# Refining a minibinder against a PaaI family thioesterase

The target, a PaaI family thioesterase from Acuticoccus: MDAGKVMDDGWTALSGQGYMDWVGPLLMRTLPDGDVRYAMRVEERHLNGFGIVHGGAIMTFLDHAIGVYGSRTHDAPGQATINLNVSFVEGVMAGSLLEAEIEVVRTTRSVIFLRGTARVGDTVVATADGVWKIRRPRS

The starting binder, 75 residues long: HRRRNRTPEEEEEAMRRFIRLQYQRANLMYDAHKGGDEATFRELDAVLEALDDAGSDDDDVMDEAEDLIAEVRAR

Backbone model:
Amino acid sequence: MDAGKVMDDGWTALSGQGYMDWVGPLLMRTLPDGDVRYAMRVEERHLNGFGIVHGGAIMTFLDHAIGVYGSRTHDAPGQATINLNVSFVEGVMAGSLLEAEIEVVRTTRSVIFLRGTARVGDTVVATADGVWKIRRPRS
Amino acid sequence: HRRRNRTPEEEEEAMRRFIRLQYQRANLMYDAHKGGDEATFRELDAVLEALDDAGSDDDDVMDEAEDLIAEVRAR
Repeated sequence: MDAGKVMDDGWTALSGQGYMDWVGPLLMRTLPDGDVRYAMRVEERHLNGFGIVHGGAIMTFLDHAIGVYGSRTHDAPGQATINLNVSFVEGVMAGSLLEAEIEVVRTTRSVIFLRGTARVGDTVVATADGVWKIRRPRS
Repeated sequence: HRRRNRTPEEEEEAMRRFIRLQYQRANLMYDAHKGGDEATFRELDAVLEALDDAGSDDDDVMDEAEDLIAEVRAR
């Protein structure tokens, strides 16, 4: 996973993220306590026909950010999304910085349960939870 | 114990079955977790581990997974 250039506001744009690069880039920063935050800048290309961010773009952002966060906490490459349950709370406008805070809810040997909260500033705009399959090497 | 010689079509079907079972059981684990049904959650987790270990090569493990899924859905 490639770390990109640190931006003027402290965010680092990640590259080599596959599909997320087409939607993003995914931004990352490390907080003073060592936890991480993920973000995406919302641009005109993310909007639906009504002028607010397409729900699919928010879903892509949350799914990918959650997956990367899960990989960092469990050293489990190749996590596959089994379900992602998203509630859209507020419309999001172009020019916004969409930020995600993520936590592990539960882990077994086979799956990891995660949830994420997406915000613009202090406003919750979407929430997500779900289950991801941990891929284990057979050898 | 290896499976018999499968055609390419049979290998593809076995893999589709395996993938389907992974999704079905993990989703049932999600439901059991949300509902607080710890006994069902642990049952599904144990069978999911066996399925992960066996992959698409063991029809008996896949049959057992399908049987548990059907039973859980009927609860």

The site is a stretch of the target's β-sheet with adjoining loops. Ile82, Val111 and Phe113 offer a hydrophobic surface, bordered by polar groups and by the positive charges of Arg106, Arg109 and Lys133. The binder covers it with its first two helices. All structures and binding outcomes here come from a prediction model, and none from experiment.

## Design 1: Asp45Phe

Asp45, in binder helix 2, rests against the target's Thr108 and hydrogen-bonds to it. With phenylalanine there, predicted binding is weaker than at the start, and the binder cannot be placed reliably. The ring cannot replace that bond and may be too bulky.

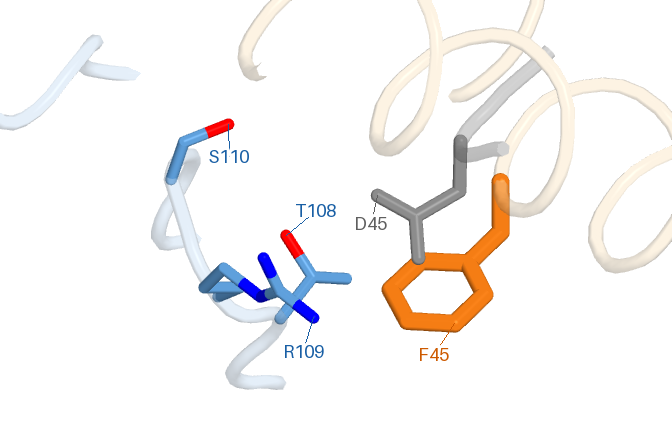
Asp45Phe, with the old side chain gray, the new one orange, and target residues Thr108, Arg109 and Ser110 blue. In every panel, a dashed line is a polar contact in that particular model; the description keeps to bonds found in a majority of the models.

## Design 2: Ala26Ser + Phe41Met

Ala26 in helix 1 touches target Ile82, while Phe41 in helix 2 lies against target Arg106, Thr108 and Phe113. The pair is computed to be unfavorable, leaving the complex uncertain. Serine brings polarity to a hydrophobic contact and methionine gives up a flat ring; either could be responsible.

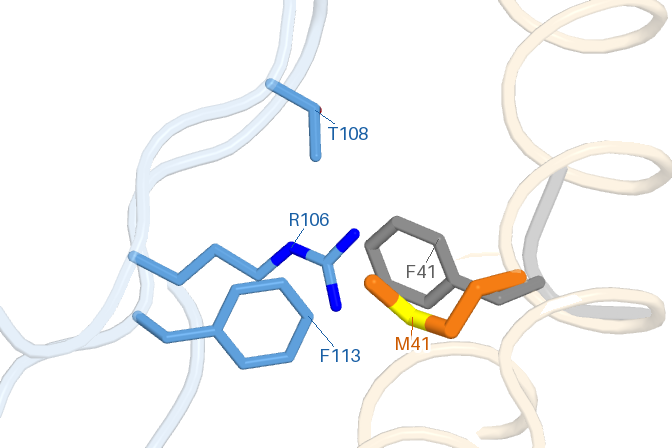
Phe41Met beside target Arg106, Thr108 and Phe113.

## Design 3: Asn27Phe + Phe41Tyr

Asn27 in helix 1 hydrogen-bonds to target Asn83, and Phe41 meets the patch around target Phe113. This design is a poorer predicted binder, with no dependable arrangement. Losing the amide may cost its bond, or tyrosine's hydroxyl may fit badly.

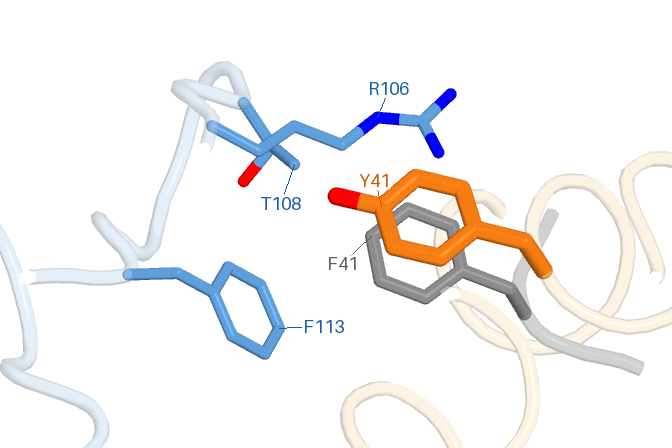
Phe41Tyr with target Arg106, Thr108 and Phe113.

## Design 4: Glu38Asp + Asp53Glu

These helix 2 acids form salt bridges, Glu38 with target Arg106 and Asp53 with target Arg109. Predicted binding weakens, and the new contacts are unresolved. Both charges are preserved, which suggests that side-chain length matters in at least one position.

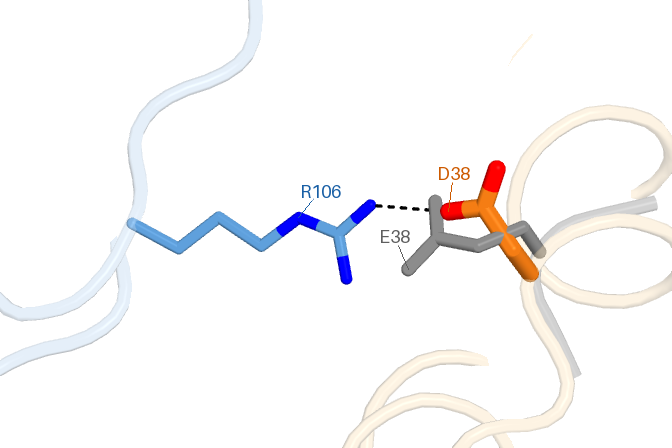
Glu38Asp and target Arg106.

## Design 5: Phe41Thr + Gly55Arg

Phe41 covers target Arg106, Thr108 and Phe113, whereas Gly55, in a binder loop, only grazes target Arg138. The result is a poorer predicted binder whose position is uncertain. Threonine probably cannot fill the ring's space, and the added arginine might repel the target's.

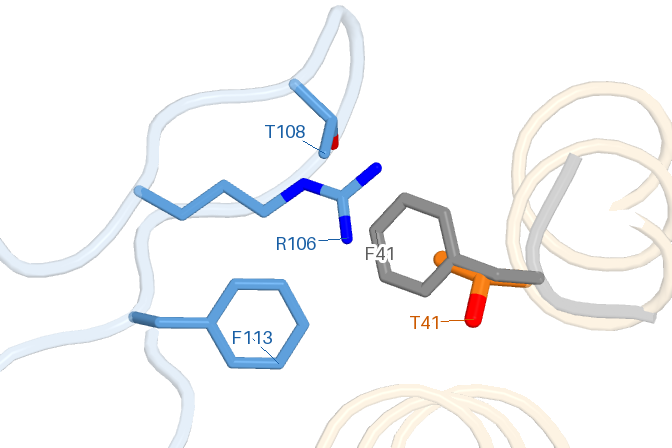
Phe41Thr near target Arg106, Thr108 and Phe113.

## Design 6: His33Leu

His33 in helix 1 hydrogen-bonds to target Arg106 and leans on both it and Phe113. Predicted binding is stronger, and this design becomes the running best.

Leu33 keeps only the contact with target Phe113. Elsewhere, binder Leu48 reaches target Val111, and binder Tyr30 loses touch with target Asn83. A nonpolar, helix-favoring side chain beside the aromatic ring appears to be worth more than the lost hydrogen bond.

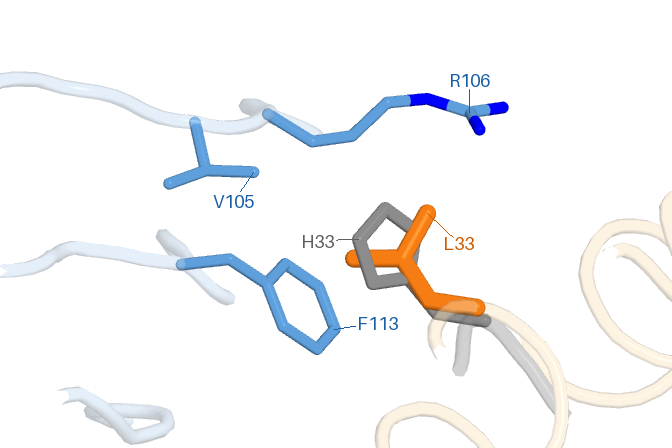
His33Leu with target Val105, Arg106 and Phe113.

## Design 7: Gln22Met + Tyr30Arg

In helix 1, Gln22 brushes target Lys133. Tyr30 hydrogen-bonds to target Asn85 and Asp129 while lying over Phe113, Asp129 and Gly130. Against the running best, the swaps are computed to be unfavorable, and no trustworthy complex emerges. The likelier cause is losing tyrosine, whose ring and hydroxyl both have partners.

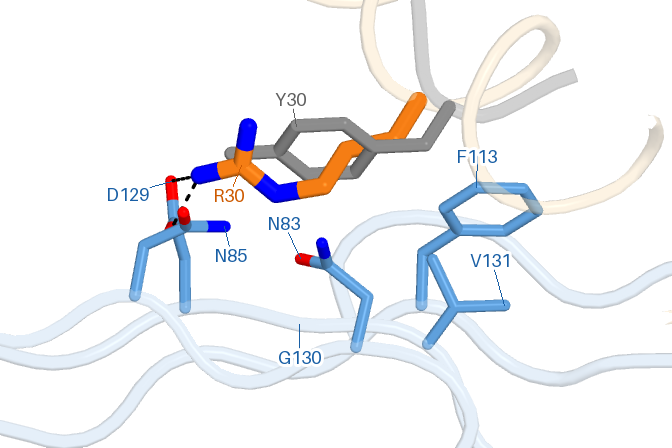
Tyr30Arg among target Asn83, Asn85, Phe113, Asp129, Gly130 and Val131.

## Design 8: Ala26Met + Asn27Met

Ala26 sits against target Ile82, and Asn27 bonds to target Asn83. With two methionines, predicted binding is weaker and the docking is doubtful. Crowding at position 26 and loss of the polar group at 27 are both plausible causes.

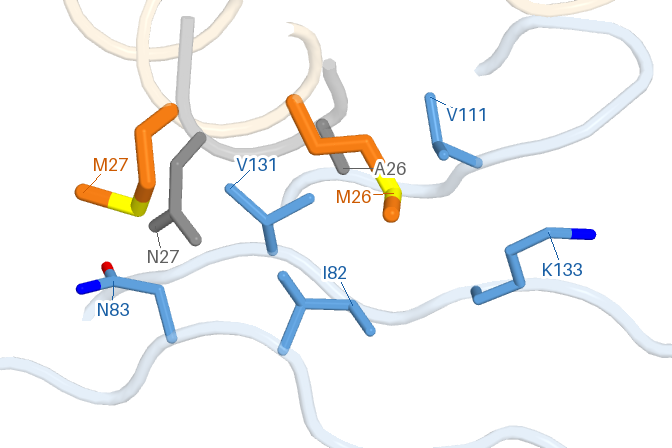
Ala26Met + Asn27Met with target Ile82, Asn83, Val111, Val131 and Lys133.

## Design 9: Glu13Ala

Glu13 in helix 1 has no consistent target contact. Predicted binding is essentially unchanged, and the swap is not kept. Alanine finds no partner either, as expected outside the interface.

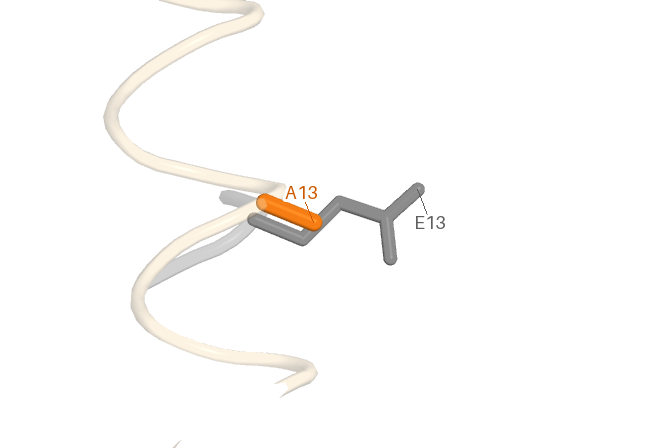
Glu13Ala, with no target residue near enough to draw.

## Design 10: Ala26Met + Arg42Glu

Ala26 touches target Ile82, and Arg42 in helix 2 sits near the like charge of target Arg106. This is a far poorer predicted binder, with no reliable placement. Reversing the charge should in principle relieve repulsion, so suspicion falls on methionine's bulk, although the effects are not separated.

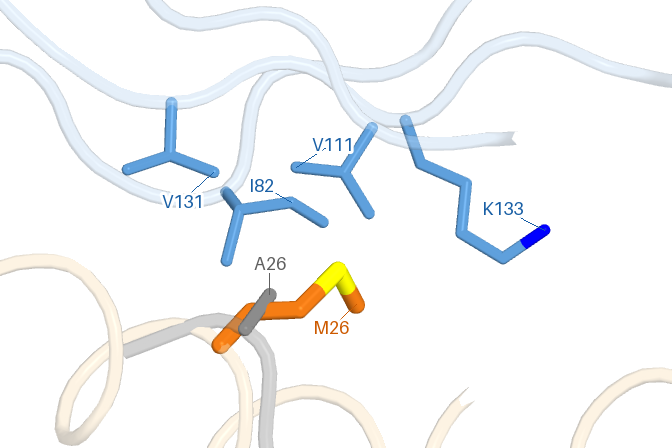
Ala26Met beside target Ile82, Val111, Val131 and Lys133.

## Design 11: Arg42Ala + Leu48Asp

Arg42 lies near target Arg106, and Leu48, also in helix 2, contacts target Ser110 and Val111. Predicted binding stays about level, so the running best stands.

Ala42 has no lasting contact. Asp48 leaves target Val111 but touches and hydrogen-bonds to Ser110. That serine also gains a bond from binder Arg25 and loses one from binder Asp52. The gains and losses may cancel.

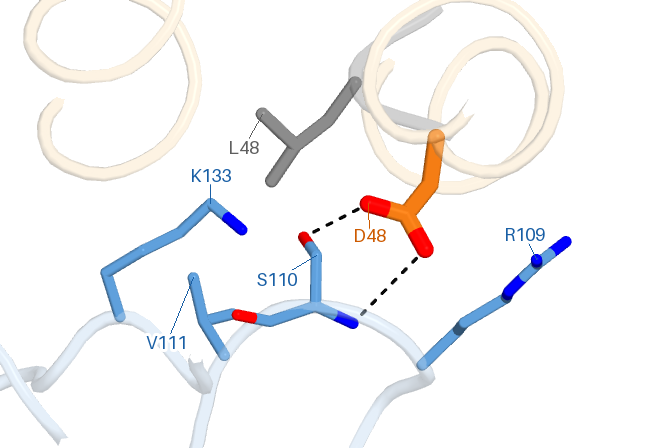
Leu48Asp with target Arg109, Ser110, Val111 and Lys133.

## Design 12: Tyr30Asn + Leu48Tyr

Tyr30 bonds to target Asn85 and Asp129 and covers Phe113; Leu48 meets target Ser110 and Val111. The combination is computed to be unfavorable, and its interface is uncertain. Asparagine is probably too short to replace tyrosine, and extra bulk at position 48 may contribute.

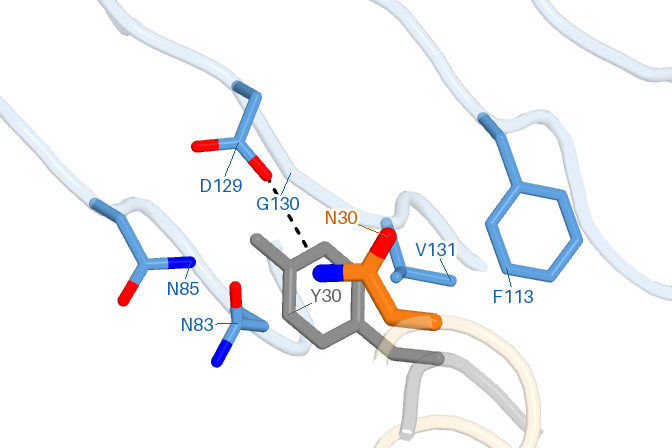
Tyr30Asn among target Asn83, Asn85, Phe113, Asp129, Gly130 and Val131.

## Design 13: Gln22Trp + Lys34Met

Gln22 just reaches target Lys133, while Lys34 in helix 1 forms a salt bridge with target Asp129. Predicted binding is weaker, without a clear bound structure. Methionine cannot make the bridge, and tryptophan may be hard to accommodate.

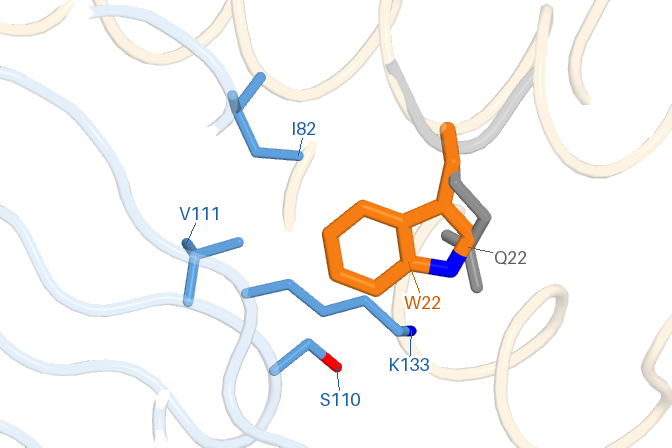
Gln22Trp near target Ile82, Ser110, Val111 and Lys133.

## Design 14: Arg25Leu + Gly35Ala

Neither Arg25 nor Gly35, both in helix 1, contacts the target consistently. The design is a far better predicted binder, and both swaps join His33Leu in the running best.

The new residues also lack steady target contacts. However, binder Gln22 now settles against target Lys133, and binder Glu49 engages target Arg109 through a salt bridge and a hydrogen bond to its backbone. Binder Leu48 loses target Val111. Direct contacts at the swapped positions do not explain the gain. Alanine may stabilize the helix, and removing arginine may ease the approach to a positively charged site, but neither swap is tested alone.

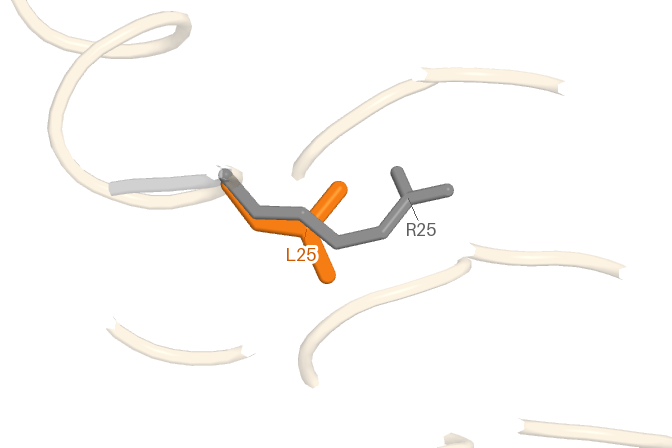
Arg25Leu, with no target residue near enough to draw.

## Design 15: Glu11Ala + Glu64Leu

Glu11 in helix 1 and Glu64 in helix 3 have no regular target partners. The swaps are computed to be about neutral and are dropped. Their replacements also stay out of the interface, which probably explains the indifference.

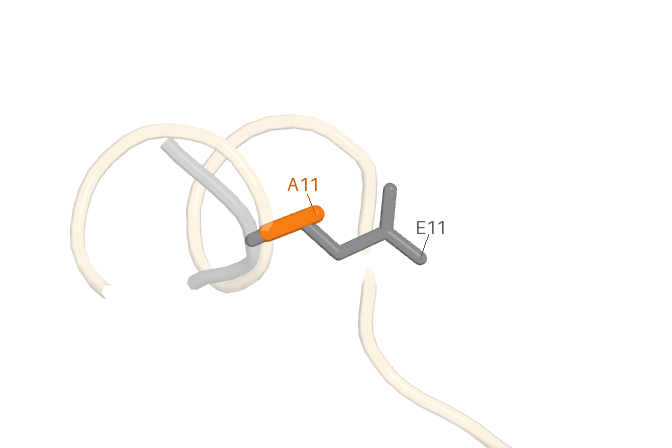
Glu11Ala, with no target residue within drawing range.

## Design 16: Ile19Thr + Ala50Lys

Ile19 in helix 1 and Ala50 in helix 2 make no persistent target contact. Predicted binding hardly moves, and the running best is retained. Neither new residue engages the target. Binder Asp53 gains a salt bridge to target Arg136 while binder Glu49 loses its bond to the backbone of target Arg109, perhaps an even trade.

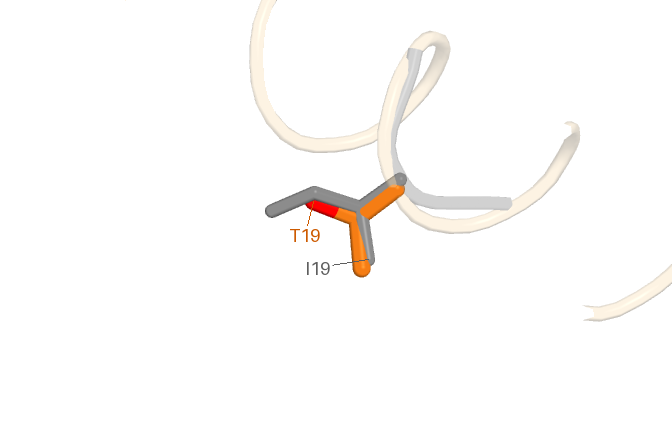
Ile19Thr, with no target residue close enough to show.

## Design 17: Leu48Tyr + Glu49Val

Leu48 touches target Ser110, and its helix 2 neighbor Glu49 holds target Arg109 by both charge and backbone. Predicted binding is weaker.

Tyr48 spreads across target Ser110, Val111 and Lys133, but Val49 merely rests against target Arg109. Binder Gln22 loses its contact with target Lys133, and binder Asp45 its bond to target Thr108. The added packing apparently fails to repay these losses.

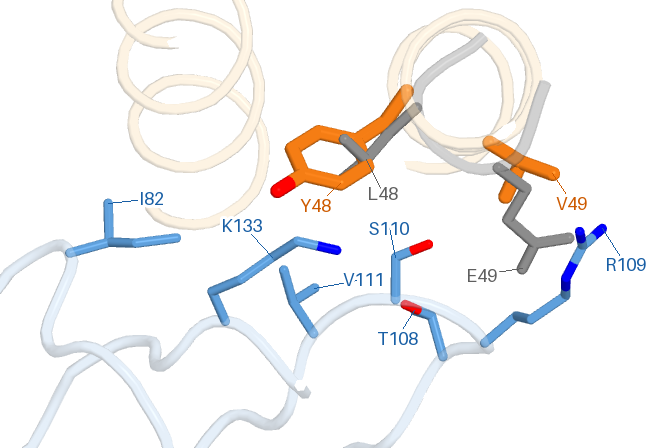
Leu48Tyr + Glu49Val with target Ile82, Thr108, Arg109, Ser110, Val111 and Lys133.

## Design 18: Ala26Leu + Leu33Trp

Ala26 lies against target Ile82, and Leu33 against target Phe113. Enlarging both is computed to be strongly unfavorable, and the binder's placement becomes unreliable. Either side chain could hold helix 1 away from the sheet.

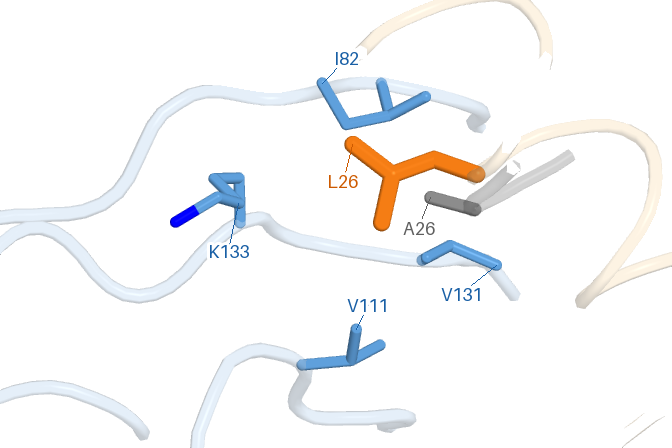
Ala26Leu beside target Ile82, Val111, Val131 and Lys133.

## The resulting binder

Design 14 is the best overall, carrying Arg25Leu + His33Leu + Gly35Ala. Its interface is modelled with confidence, and its predicted binding is far stronger than the starting binder's.

Its sequence: HRRRNRTPEEEEEAMRRFIRLQYQLANLMYDALKAGDEATFRELDAVLEALDDAGSDDDDVMDEAEDLIAEVRAR

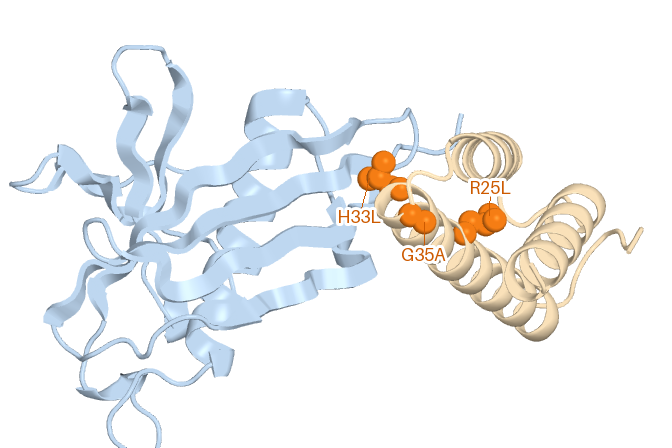
The final complex, with the target pale blue, the binder pale orange, and the side chains of Leu25, Leu33 and Ala35 as orange spheres.

## What this target wants

The predictions favor a closely fitted nonpolar center. Binder Tyr23 and a small Ala26 meet target Ile82, while binder Met29, Leu33 and Phe41 gather around target Phe113. Binder Tyr30 adds a ring to that cluster and hydrogen bonds to target Asn85 and Asp129. Outside the direct contacts, binder Leu25 and Ala35 are favored as a pair.

Around the center, the favored binder has polar groups of suitable reach. In helix 1, Asn27 pairs with target Asn83 and Lys34 with target Asp129. Helix 2 supplies acids: Glu38 for target Arg106, Asp45 for target Thr108, Glu49 and Asp53 for target Arg109, and Asp52 for target Ser110 and Lys133.

The predictions discourage enlarging Ala26, replacing Tyr30 or Phe41, and trading the binder's bonded polar groups for hydrophobic ones. Apart from Asp45Phe, these cautions rest on paired swaps, so each position's share remains an inference.